# Editing a minibinder against a TetR/AcrR family regulator

The target is a TetR/AcrR family transcriptional regulator from Propionibacterium freudenreichii, possibly one domain of it: MTTYDATGMLIISVAIREIRRVGYRNLSLRELAARAGMTTGALYRRFSGKDELLAAAAASVGQQIVEEAQARMAGLTPTPHERLVLLGEVMSNRFEKDRELMDFLFSALPVGRFWQGVTKPDRSSPLLALTLDTLDALFGENVDHERQRELFGRPAPSCRATGC

The starting design is a 74-residue minibinder: MSEEEKKKFLELISEKFSEIFKDFTKKATKKVREEAEDDDDESEEEAAARIERKKKNQLVFLAFLLKLLIHAYF

Co-folded model of the target and the binder:
């Protein structure tokens, strides 16, 4: 897990703005350093290259999404189902309003470089942590506890249309 | 996990995701229609297209959730 100092966080924020402006494929580290008011050497002290910076930017965008979803839940006690509907709403709205950034996020997350050598997703990013925790809550524990889910999956939830 | 357990889990996933998609579609449709009524600039065709884009984006989200579940549990 990588943490960044204030300068690193500034670089990430400028990168996100540039991704919105030109798309992540057109991101230039030299131009980025100049816009952040620093040398390319200072940038490379914090990021080994474009891939690391893009991974950090993707994690930061995911954190923004988590914060927006949590803000919508403030003062509420949504069920895991309701939490996923809310998260889907946040994601859908961002696809409409912030298309370049969302295209980047989903390209960076599902692209093989994030998952090369990793057999299972983990909770290293805030968005993955929120999503996996909510999925765990929705489906209970692991599959080995399926028979015990009869207490969890009591008939009342499956008859929603009747107003039980 | 056995093949039988995988099948049952996949069926449960399908059921839960169908419920989520249904609820999302209801909320998205209601919100888009309310916005279209308040803003006379948007035609019914434009509102319907917005609903379909929201549904498509929700399917992308559900595909992402499915990928996470497969990698986490299978």
């Amino acid at each position: 897990m990588t943490t960044y100092d204030a300068t690193g966080m500034l670089i990430i924020s400028v990168a996100i703005r540039e991704i919105r402006r030109v798309g992540y494929r057109n991101l230039s580290l030299r131009e980025l350093a100049a816009r952040a008011g620093m040398t390319t050497g200072a940038l490379y002290r914090r990021f080994s290259g474009k891939d690391e910076l893009l991974a950090a930017a993707a994690a930061s965008v995911g954190q923004q999404i988590v914060e927006e979803a949590q803000a919508r839940m403030a003062g509420l006690t949504p069920t895991p189902h309701e939490r996923l509907v809310l998260l889907g709403e946040v994601m859908s709205n961002r696809f409409e309003k912030d298309r370049e950034l969302m295209d980047f996020l989903f390209s960076a997350l599902p692209v093989g470089r994030f998952w090369q050598g990793v057999t299972k997703p983990d909770r290293s990013s805030p968005l993955l942590a929120l999503t996996l925790d909510t999925l765990d809550a929705l489906f209970g524990e692991n599959v080995d506890h399926e028979r015990q889910r009869e207490l969890f999956g009591r008939p009342a939830p499956s008859c929603r249309a009747t107003g039980c | 996990m056995s093949e039988e357990e995988k099948k049952k889990f996949l069926e449960l996933i399908s059921e839960k995701f169908s419920e989520i998609f249904k609820d999302f579609t209801k909320k998205a449709t209601k919100k888009v229609r309310e916005e279209a009524e308040d803003d006379d600039d948007e035609s019914e065709e434009e509102a319907a297209a917005r609903i379909e884009r929201k549904k498509k984006n929700q399917l992308v989200f559900l595909a992402f959730l499915l990928k996470l579940l497969i990698h986490a549990y299978f």

The site is mostly helical. Its hydrophobic surface includes the target's Leu84, Phe95, Phe106, Trp115, Leu135 and Phe139, alongside the acidic Glu89, Glu96 and Asp136. The binder meets it with two helices. Below, residues numbered up to 74 are the binder's, and all higher numbers are the target's.

Every structure and effect here comes from a computer model's assessment of the interface, not from measurement. Each mutant is compared with the parent sequence, the best design so far, and its edits carry forward only if it does better.

## Phe9Tyr and Lys54Arg

What do conservative swaps do at Phe9, which rests on target Phe139, and Lys54, which forms a salt bridge with Glu96? The modelled interface deteriorates. Tyr9 keeps Phe139 and adds Leu151, while Arg54 keeps the bridge and gains a backbone hydrogen bond with Ser92. Binder His71 loses Trp115, but the contacts offer no clear explanation.

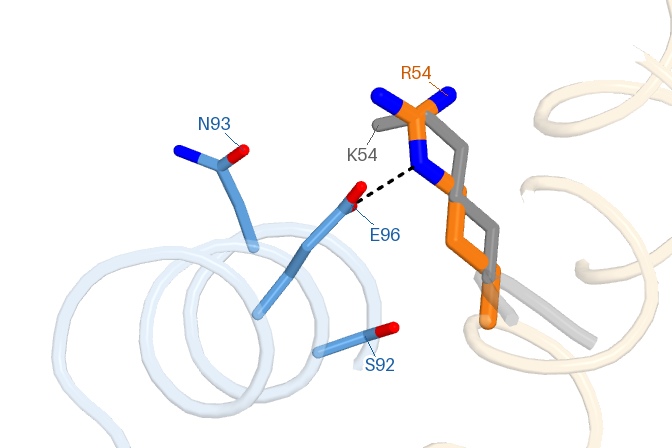
Lys54Arg beside Ser92, Asn93 and Glu96, with the old side chain gray, the new one orange and target residues blue. Only one of the repeated predictions is pictured each time, with dashes for its possible hydrogen bonds; the text goes by what most predictions agree on, which may be fewer bonds.

## Ile20Ala and Phe24Ala

Ile20 sits against target His81, Leu84 and Val85, and Phe24 covers Gly88, Glu89 and Ser92. Can alanine replace both? The calculation strongly disfavors the pair and cannot place the binder reliably. Methyl groups probably leave too much of this target helix uncovered.

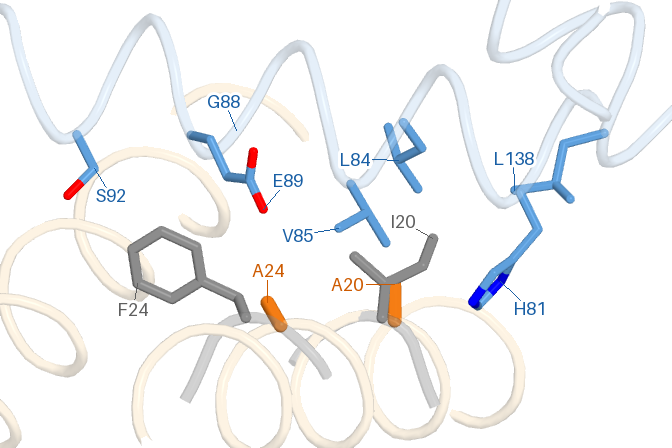
Ile20Ala and Phe24Ala with target His81, Leu84, Val85 and Gly88.

## Lys31Gln and Lys54Arg

What if arginine again replaces Lys54, the partner of Glu96, alongside an edit at Lys31, which has no lasting target contact? Predicted binding is essentially unchanged. Gln31 stays off the interface and Arg54 keeps the bridge. This suggests that Phe9Tyr caused the earlier setback.

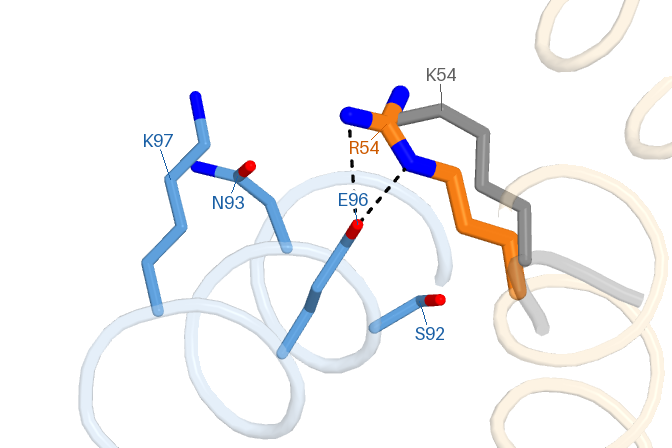
Lys54Arg near target Ser92, Glu96 and Lys97.

## Asn57Met and Phe64Ile

On the second helix, Asn57 touches target Ser92 and Phe95, and Phe64 meets Phe106 and Leu128. Will methionine and isoleucine serve? This is a far poorer predicted binder, with no dependable placement. Losing either the polar amide or the aromatic ring could be responsible.

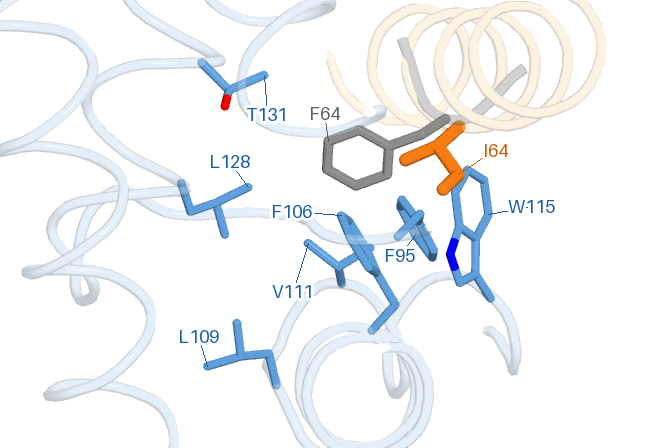
Phe64Ile among target Phe106, Leu109, Val111 and Leu128.

## Lys27Ser and Tyr73Phe

How does the design respond to editing Lys27, salt-bridged to target Glu89, and Tyr73, hydrogen-bonded to Asp136? The predicted effect is negative. Ser27 hydrogen-bonds to Glu89 but has no charge, and Phe73, lacking a hydroxyl, only grazes Asp136. Weaker polar pairing is the likely cost.

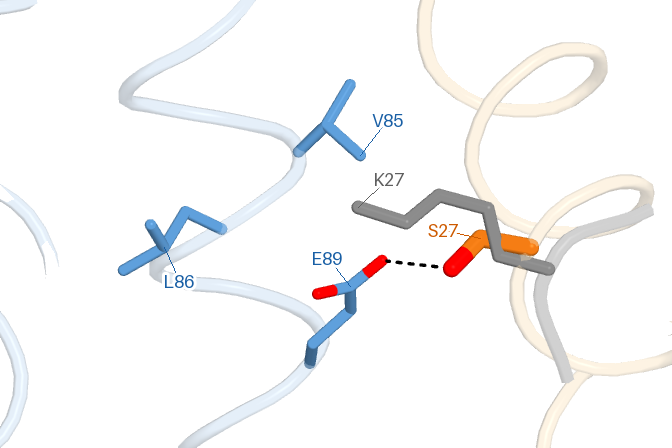
Lys27Ser with target Val85, Leu86 and Glu89.

## Ile20Gln, Phe24Leu, Val60Tyr and Lys67Asp

Ile20 and Phe24 line the target helix around Val85 and Gly88, Val60 touches Phe95, and Lys67 lies on Trp115. What if all four change? Binding is predicted to weaken sharply, and no clear arrangement emerges. Polar glutamine in a hydrophobic spot is one of several plausible causes.

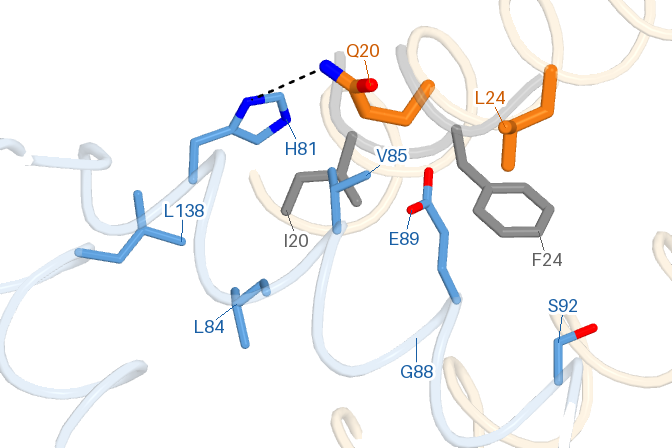
Ile20Gln and Phe24Leu facing target Leu84, Val85, Gly88 and Ser92.

## Met1Val, Lys27Glu, Lys54Ile and Leu69Val

Lys27 and Lys54 pair with target Glu89 and Glu96, Leu69 contacts Leu135 and Phe139, and Met1 has no steady partner. How do their replacements fare? The calculation disfavors them. Both salt bridges go, although binder Arg53 picks up Glu96, and Val69 falls short of Phe139. Repulsion between Glu27 and Glu89 may add to the loss.

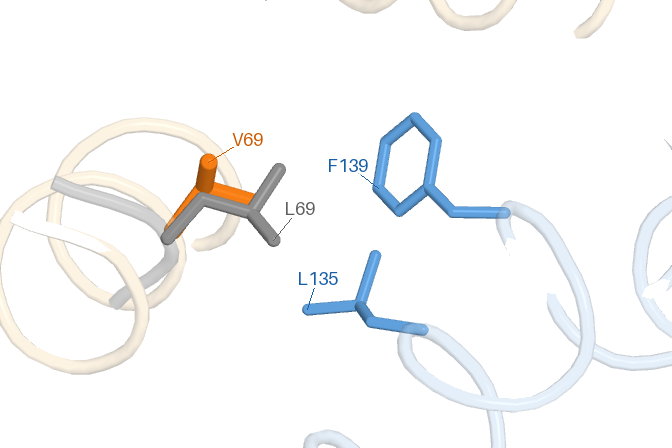
Leu69Val beside target Leu135 and Phe139.

## Leu12Gln, Phe17Trp, Gln58Asn and Phe61Ile

Leu12 and Phe17 share target Phe139, with Phe17 also on Leu135. Gln58 skims Gly88 and Glu89, and Phe61 covers Leu87, Gly88 and Met91. What does reshaping them do? The modelled interface deteriorates badly. Asn58 hydrogen-bonds to Ser92, but Gln12 disengages, Trp17 loses Leu135, and Ile61 shifts from Leu87 and Gly88 toward Phe95. Poorer hydrophobic packing probably outweighs the new bond.

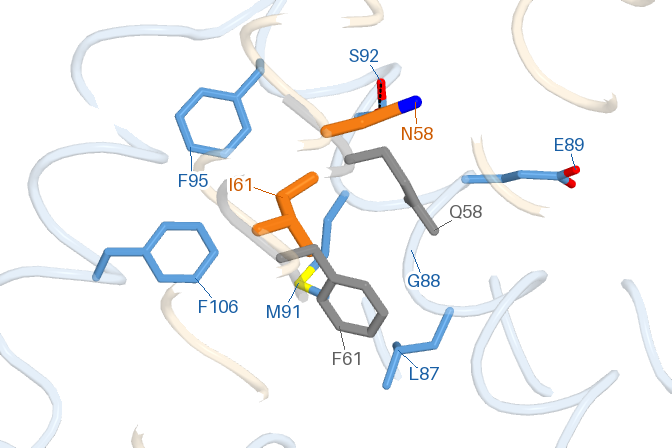
Phe61Ile and Gln58Asn with target Leu87, Gly88, Met91 and Ser92.

## Ile20Val and Lys67Leu

Can valine stand in for Ile20 at target His81, Leu84 and Val85, and leucine for Lys67 at Trp115? The result is a poorer predicted binder. Val20 keeps the same neighbors with less bulk, while Leu67 trades Trp115 for Val111. Either could loosen the fit.

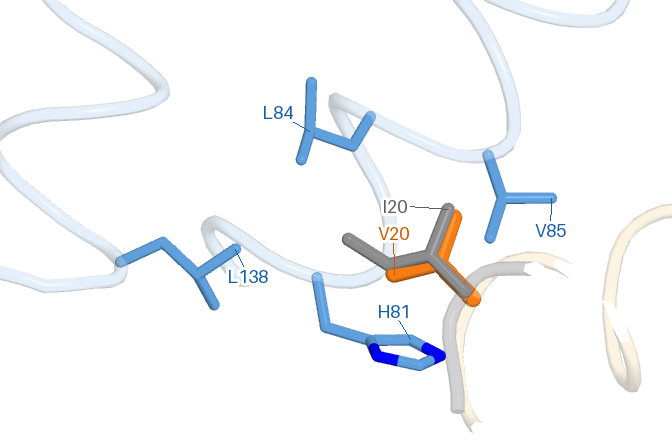
Ile20Val against target His81, Leu84, Val85 and Leu138.

## Leu12Met, Phe24Met, Phe64Ile and Lys67Ile

These positions lie respectively against target Phe139, the Gly88 patch, Phe106 with Leu128, and Trp115. Do other nonpolar side chains suit them? The predicted effect is strongly negative. Met12 and Ile67 retain their partners, but Met24 exchanges Glu89 and Ser92 for Val85, and Ile64 loses Leu128. The two rings may supply a shape that hydrophobicity alone cannot.

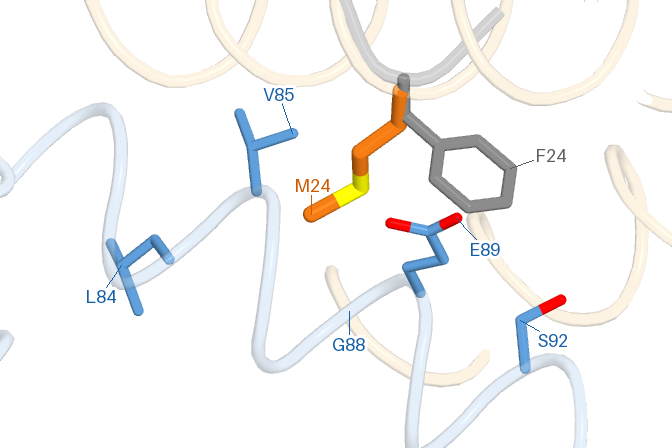
Phe24Met near target Val85, Gly88, Glu89 and Ser92.

## Leu65Phe, Leu69Ile, His71Val and Ala72Val

Leu65 contacts target Leu84 and Leu135, Leu69 meets Leu135 and Phe139, His71 rests on Trp115 and Pro121, and Ala72 brushes Pro121 and Leu132. What comes of rebuilding this stretch? It is heavily disfavored by the calculation. Yet Phe65 adds Leu87, Thr131 and Thr134, and the others largely keep their partners. The contacts leave the drop unexplained, though crowding is possible.

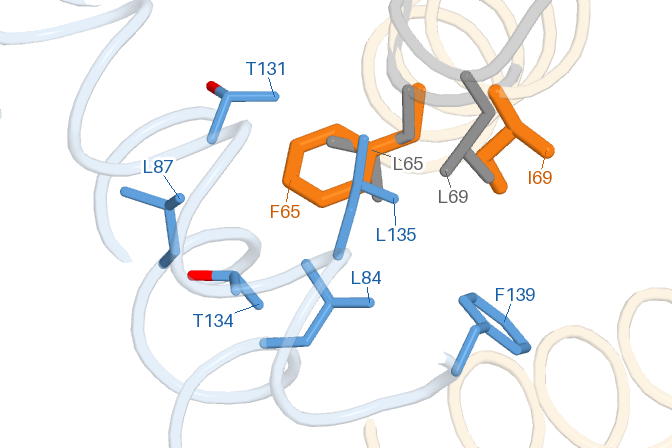
Leu65Phe and Leu69Ile among target Leu84, Thr131, Leu135 and Phe139.

## Phe9His and Glu19Leu

What happens on replacing Phe9, which leans on target Phe139, and Glu19, which scarcely reaches His81? The pair is predicted to weaken binding greatly. Leu19 remains peripheral, while His9 loses Phe139. Together with the tyrosine result, this suggests that position 9 prefers a nonpolar ring.

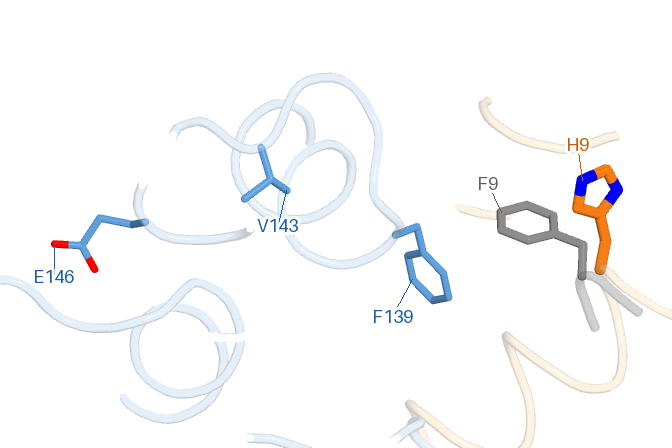
Phe9His with target Phe139, Val143 and Glu146.

## Arg50Glu and Val60Leu

Arg50 is at the fringe of target Glu96, and Val60 touches Phe95. Do a reversed charge and a longer side chain matter? The calculation has no real preference. Leu60 reaches Phe106 too, while Glu50 puts negative charge near Glu96. The effects may cancel, or both may be small.

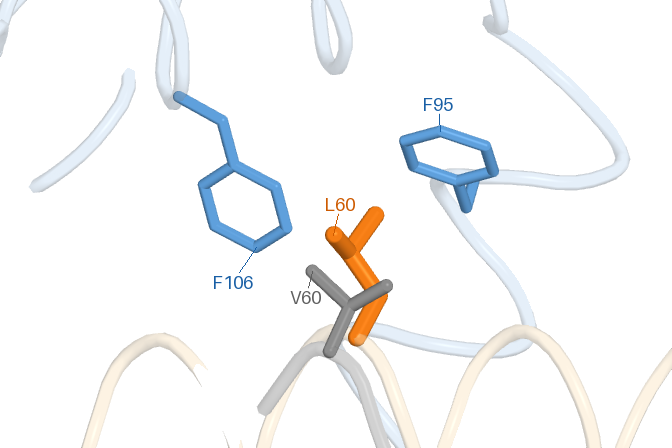
Val60Leu beside target Phe95 and Phe106.

## Lys54Phe, Gln58His, Ala72Thr and Tyr73Trp

Lys54 and Tyr73 make polar links to target Glu96 and Asp136, while Gln58 and Ala72 make only glancing contact. How do larger residues fare? The modelled interface holds about level. Phe54 lies against Glu96, His58 meets Gly88 and Ser92, Thr72 grazes Leu132, and Trp73 moves onto Val143 and Arg147. New packing and a bridge from binder Arg53 to Glu96 may offset the lost links.

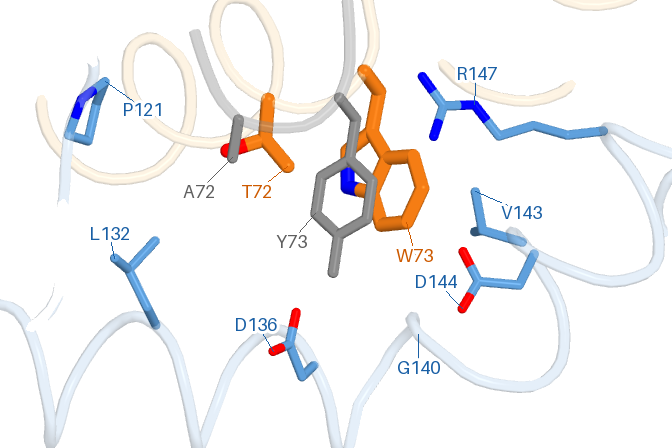
Tyr73Trp and Ala72Thr near target Leu132, Asp136, Val143 and Arg147.

## Met1Phe, Lys8Gln, Ile13Met and Phe24Tyr

Met1 and Lys8 lack stable target contacts, Ile13 touches Phe139, and Phe24 lies over Gly88. What does this combination do? It makes a much poorer predicted binder whose position is uncertain. Tyrosine's hydroxyl may fit badly at position 24, though that edit is not isolated.

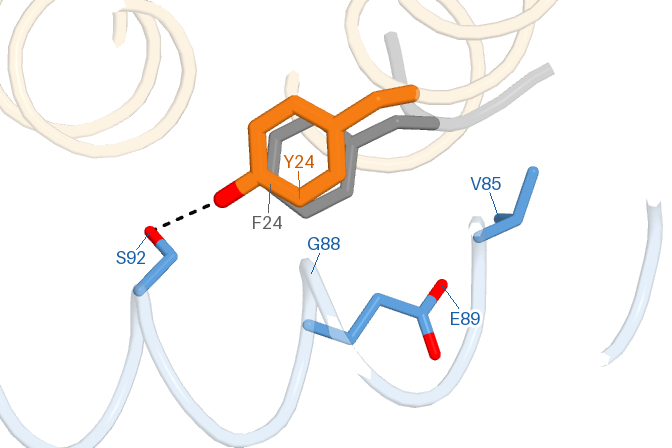
Phe24Tyr with target Val85, Gly88, Glu89 and Ser92.

## Lys16Met and Phe64Arg

Lys16 runs along target Leu138 and Phe139, and Phe64 adjoins Phe106 and Leu128. Can the first lose a charge and the second gain one? The calculation strongly disfavors this and settles on no reliable complex. Burying arginine among hydrophobic residues is a likely penalty.

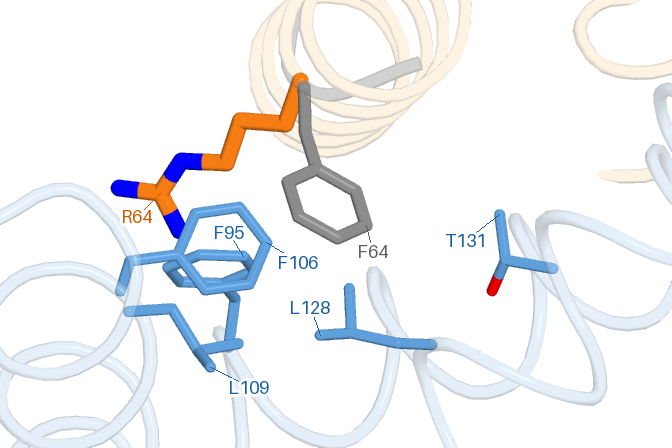
Phe64Arg, laid onto the parent's pose, among target Phe95, Phe106 and Leu128.

## Phe24Gln and Leu65Phe

What if Phe24 gives up its ring over target Gly88 while Leu65, against Leu84 and Leu135, acquires one? Predicted binding weakens severely, leaving no trustworthy geometry. An uncovered patch at 24, excess bulk at 65, or both could explain it.

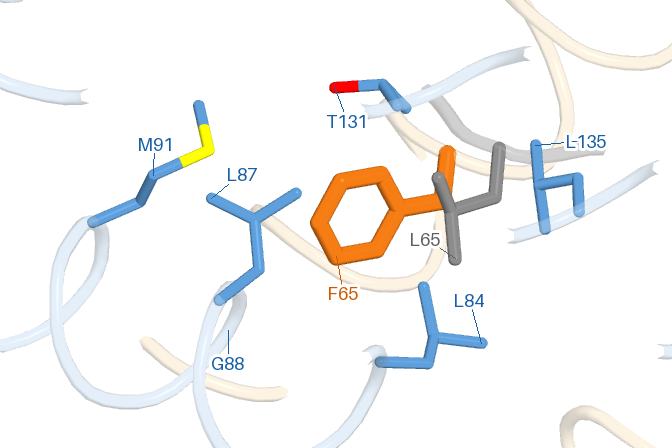
Leu65Phe near target Leu84, Leu87, Met91 and Leu135.

## Lys54Leu and Ala72Thr

The parent sequence is still the starting design. What follows from editing Lys54, bridged to target Glu96, and Ala72, just within reach of Pro121 and Leu132? The modelled interface improves, and both edits join the parent sequence.

Leu54 settles against Ser92 and Asn93, while Thr72 stays marginal. Binder Arg53 takes over Glu96, and Asn57 and Gln58 gain hydrogen bonds with Ser92. Leucine plausibly adds packing while its neighbor supplies the charge, but neither edit is tested alone. The Arg53 bridge also appears in poorer mutants, so it is no guarantee of a gain.

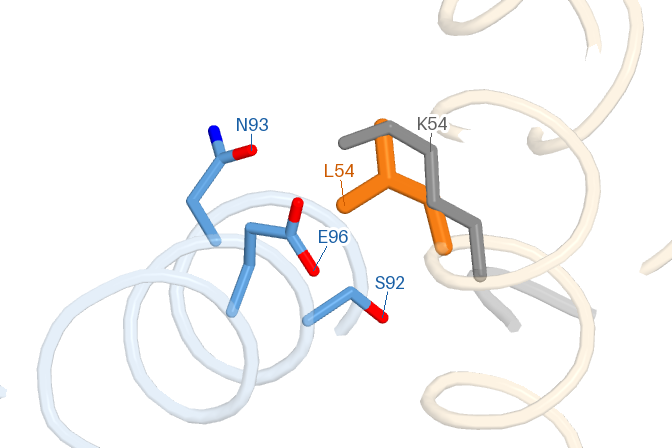
Lys54Leu beside target Ser92, Asn93 and Glu96.

## Ile13Thr, Gln58Met, Val60Glu and Leu65Ala

In the new parent sequence, Ile13 touches target Phe139, Gln58 has a backbone hydrogen bond with Ser92, Val60 hardly reaches Phe95, and Leu65 contacts Leu84 and Leu135. What does changing all four do? The mutant is predicted to strengthen binding, and its edits are kept.

Thr13 retains Phe139, Met58 lies on Gly88, and Glu60 forms a salt bridge with Arg99 despite the nearby Asp103. Ala65 keeps Leu135, while binder Phe61 now reaches Leu84. The new charge pair and extra room for Phe61 may both help, but their shares cannot be separated.

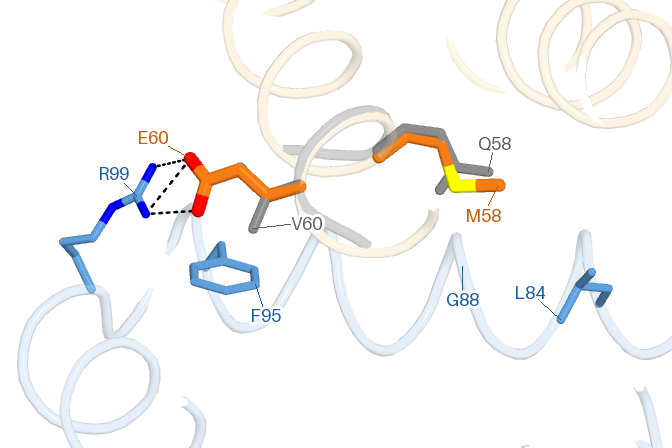
Gln58Met and Val60Glu, with the old binder laid onto the new pose, near target Gly88, Phe95 and Arg99.

## What this target wants from a binder

The best predicted design carries Ile13Thr, Lys54Leu, Gln58Met, Val60Glu, Leu65Ala and Ala72Thr: MSEEEKKKFLELTSEKFSEIFKDFTKKATKKVREEAEDDDDESEEEAAARIERLKKNMLEFLAFALKLLIHTYF

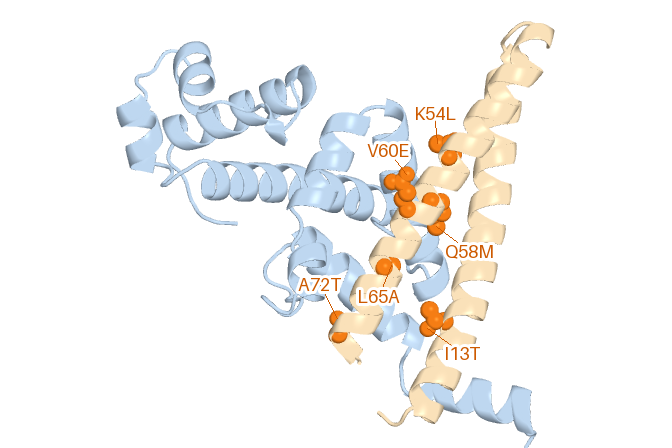
The final complex, with the target pale blue, the binder pale orange and side chains that differ from the start as orange spheres.

The predictions favor an aromatic core, with binder Phe24 and Phe61 around target Gly88, where the absent side chain leaves room for rings, and Phe64 against Phe106 and Leu128. Every mutant that alters one of these fares far worse, though always with other edits present. Around that core, they favor Ile20 on Leu84 and Val85, Leu68 on Leu128 and Leu132, and nonpolar Phe9, Leu12 and Leu69 on Phe139.

At the edges, the preferred design matches charges, pairing binder Lys27 with Glu89, Arg53 with Glu96, and Glu60 with Arg99. Positions 54, 58 and 60 accept some variety, with leucine, methionine and glutamate in the best combination. The predictions argue against phenylalanine at 65, where alanine fits, against an acid facing Glu89, and against smaller or more polar replacements for the core rings.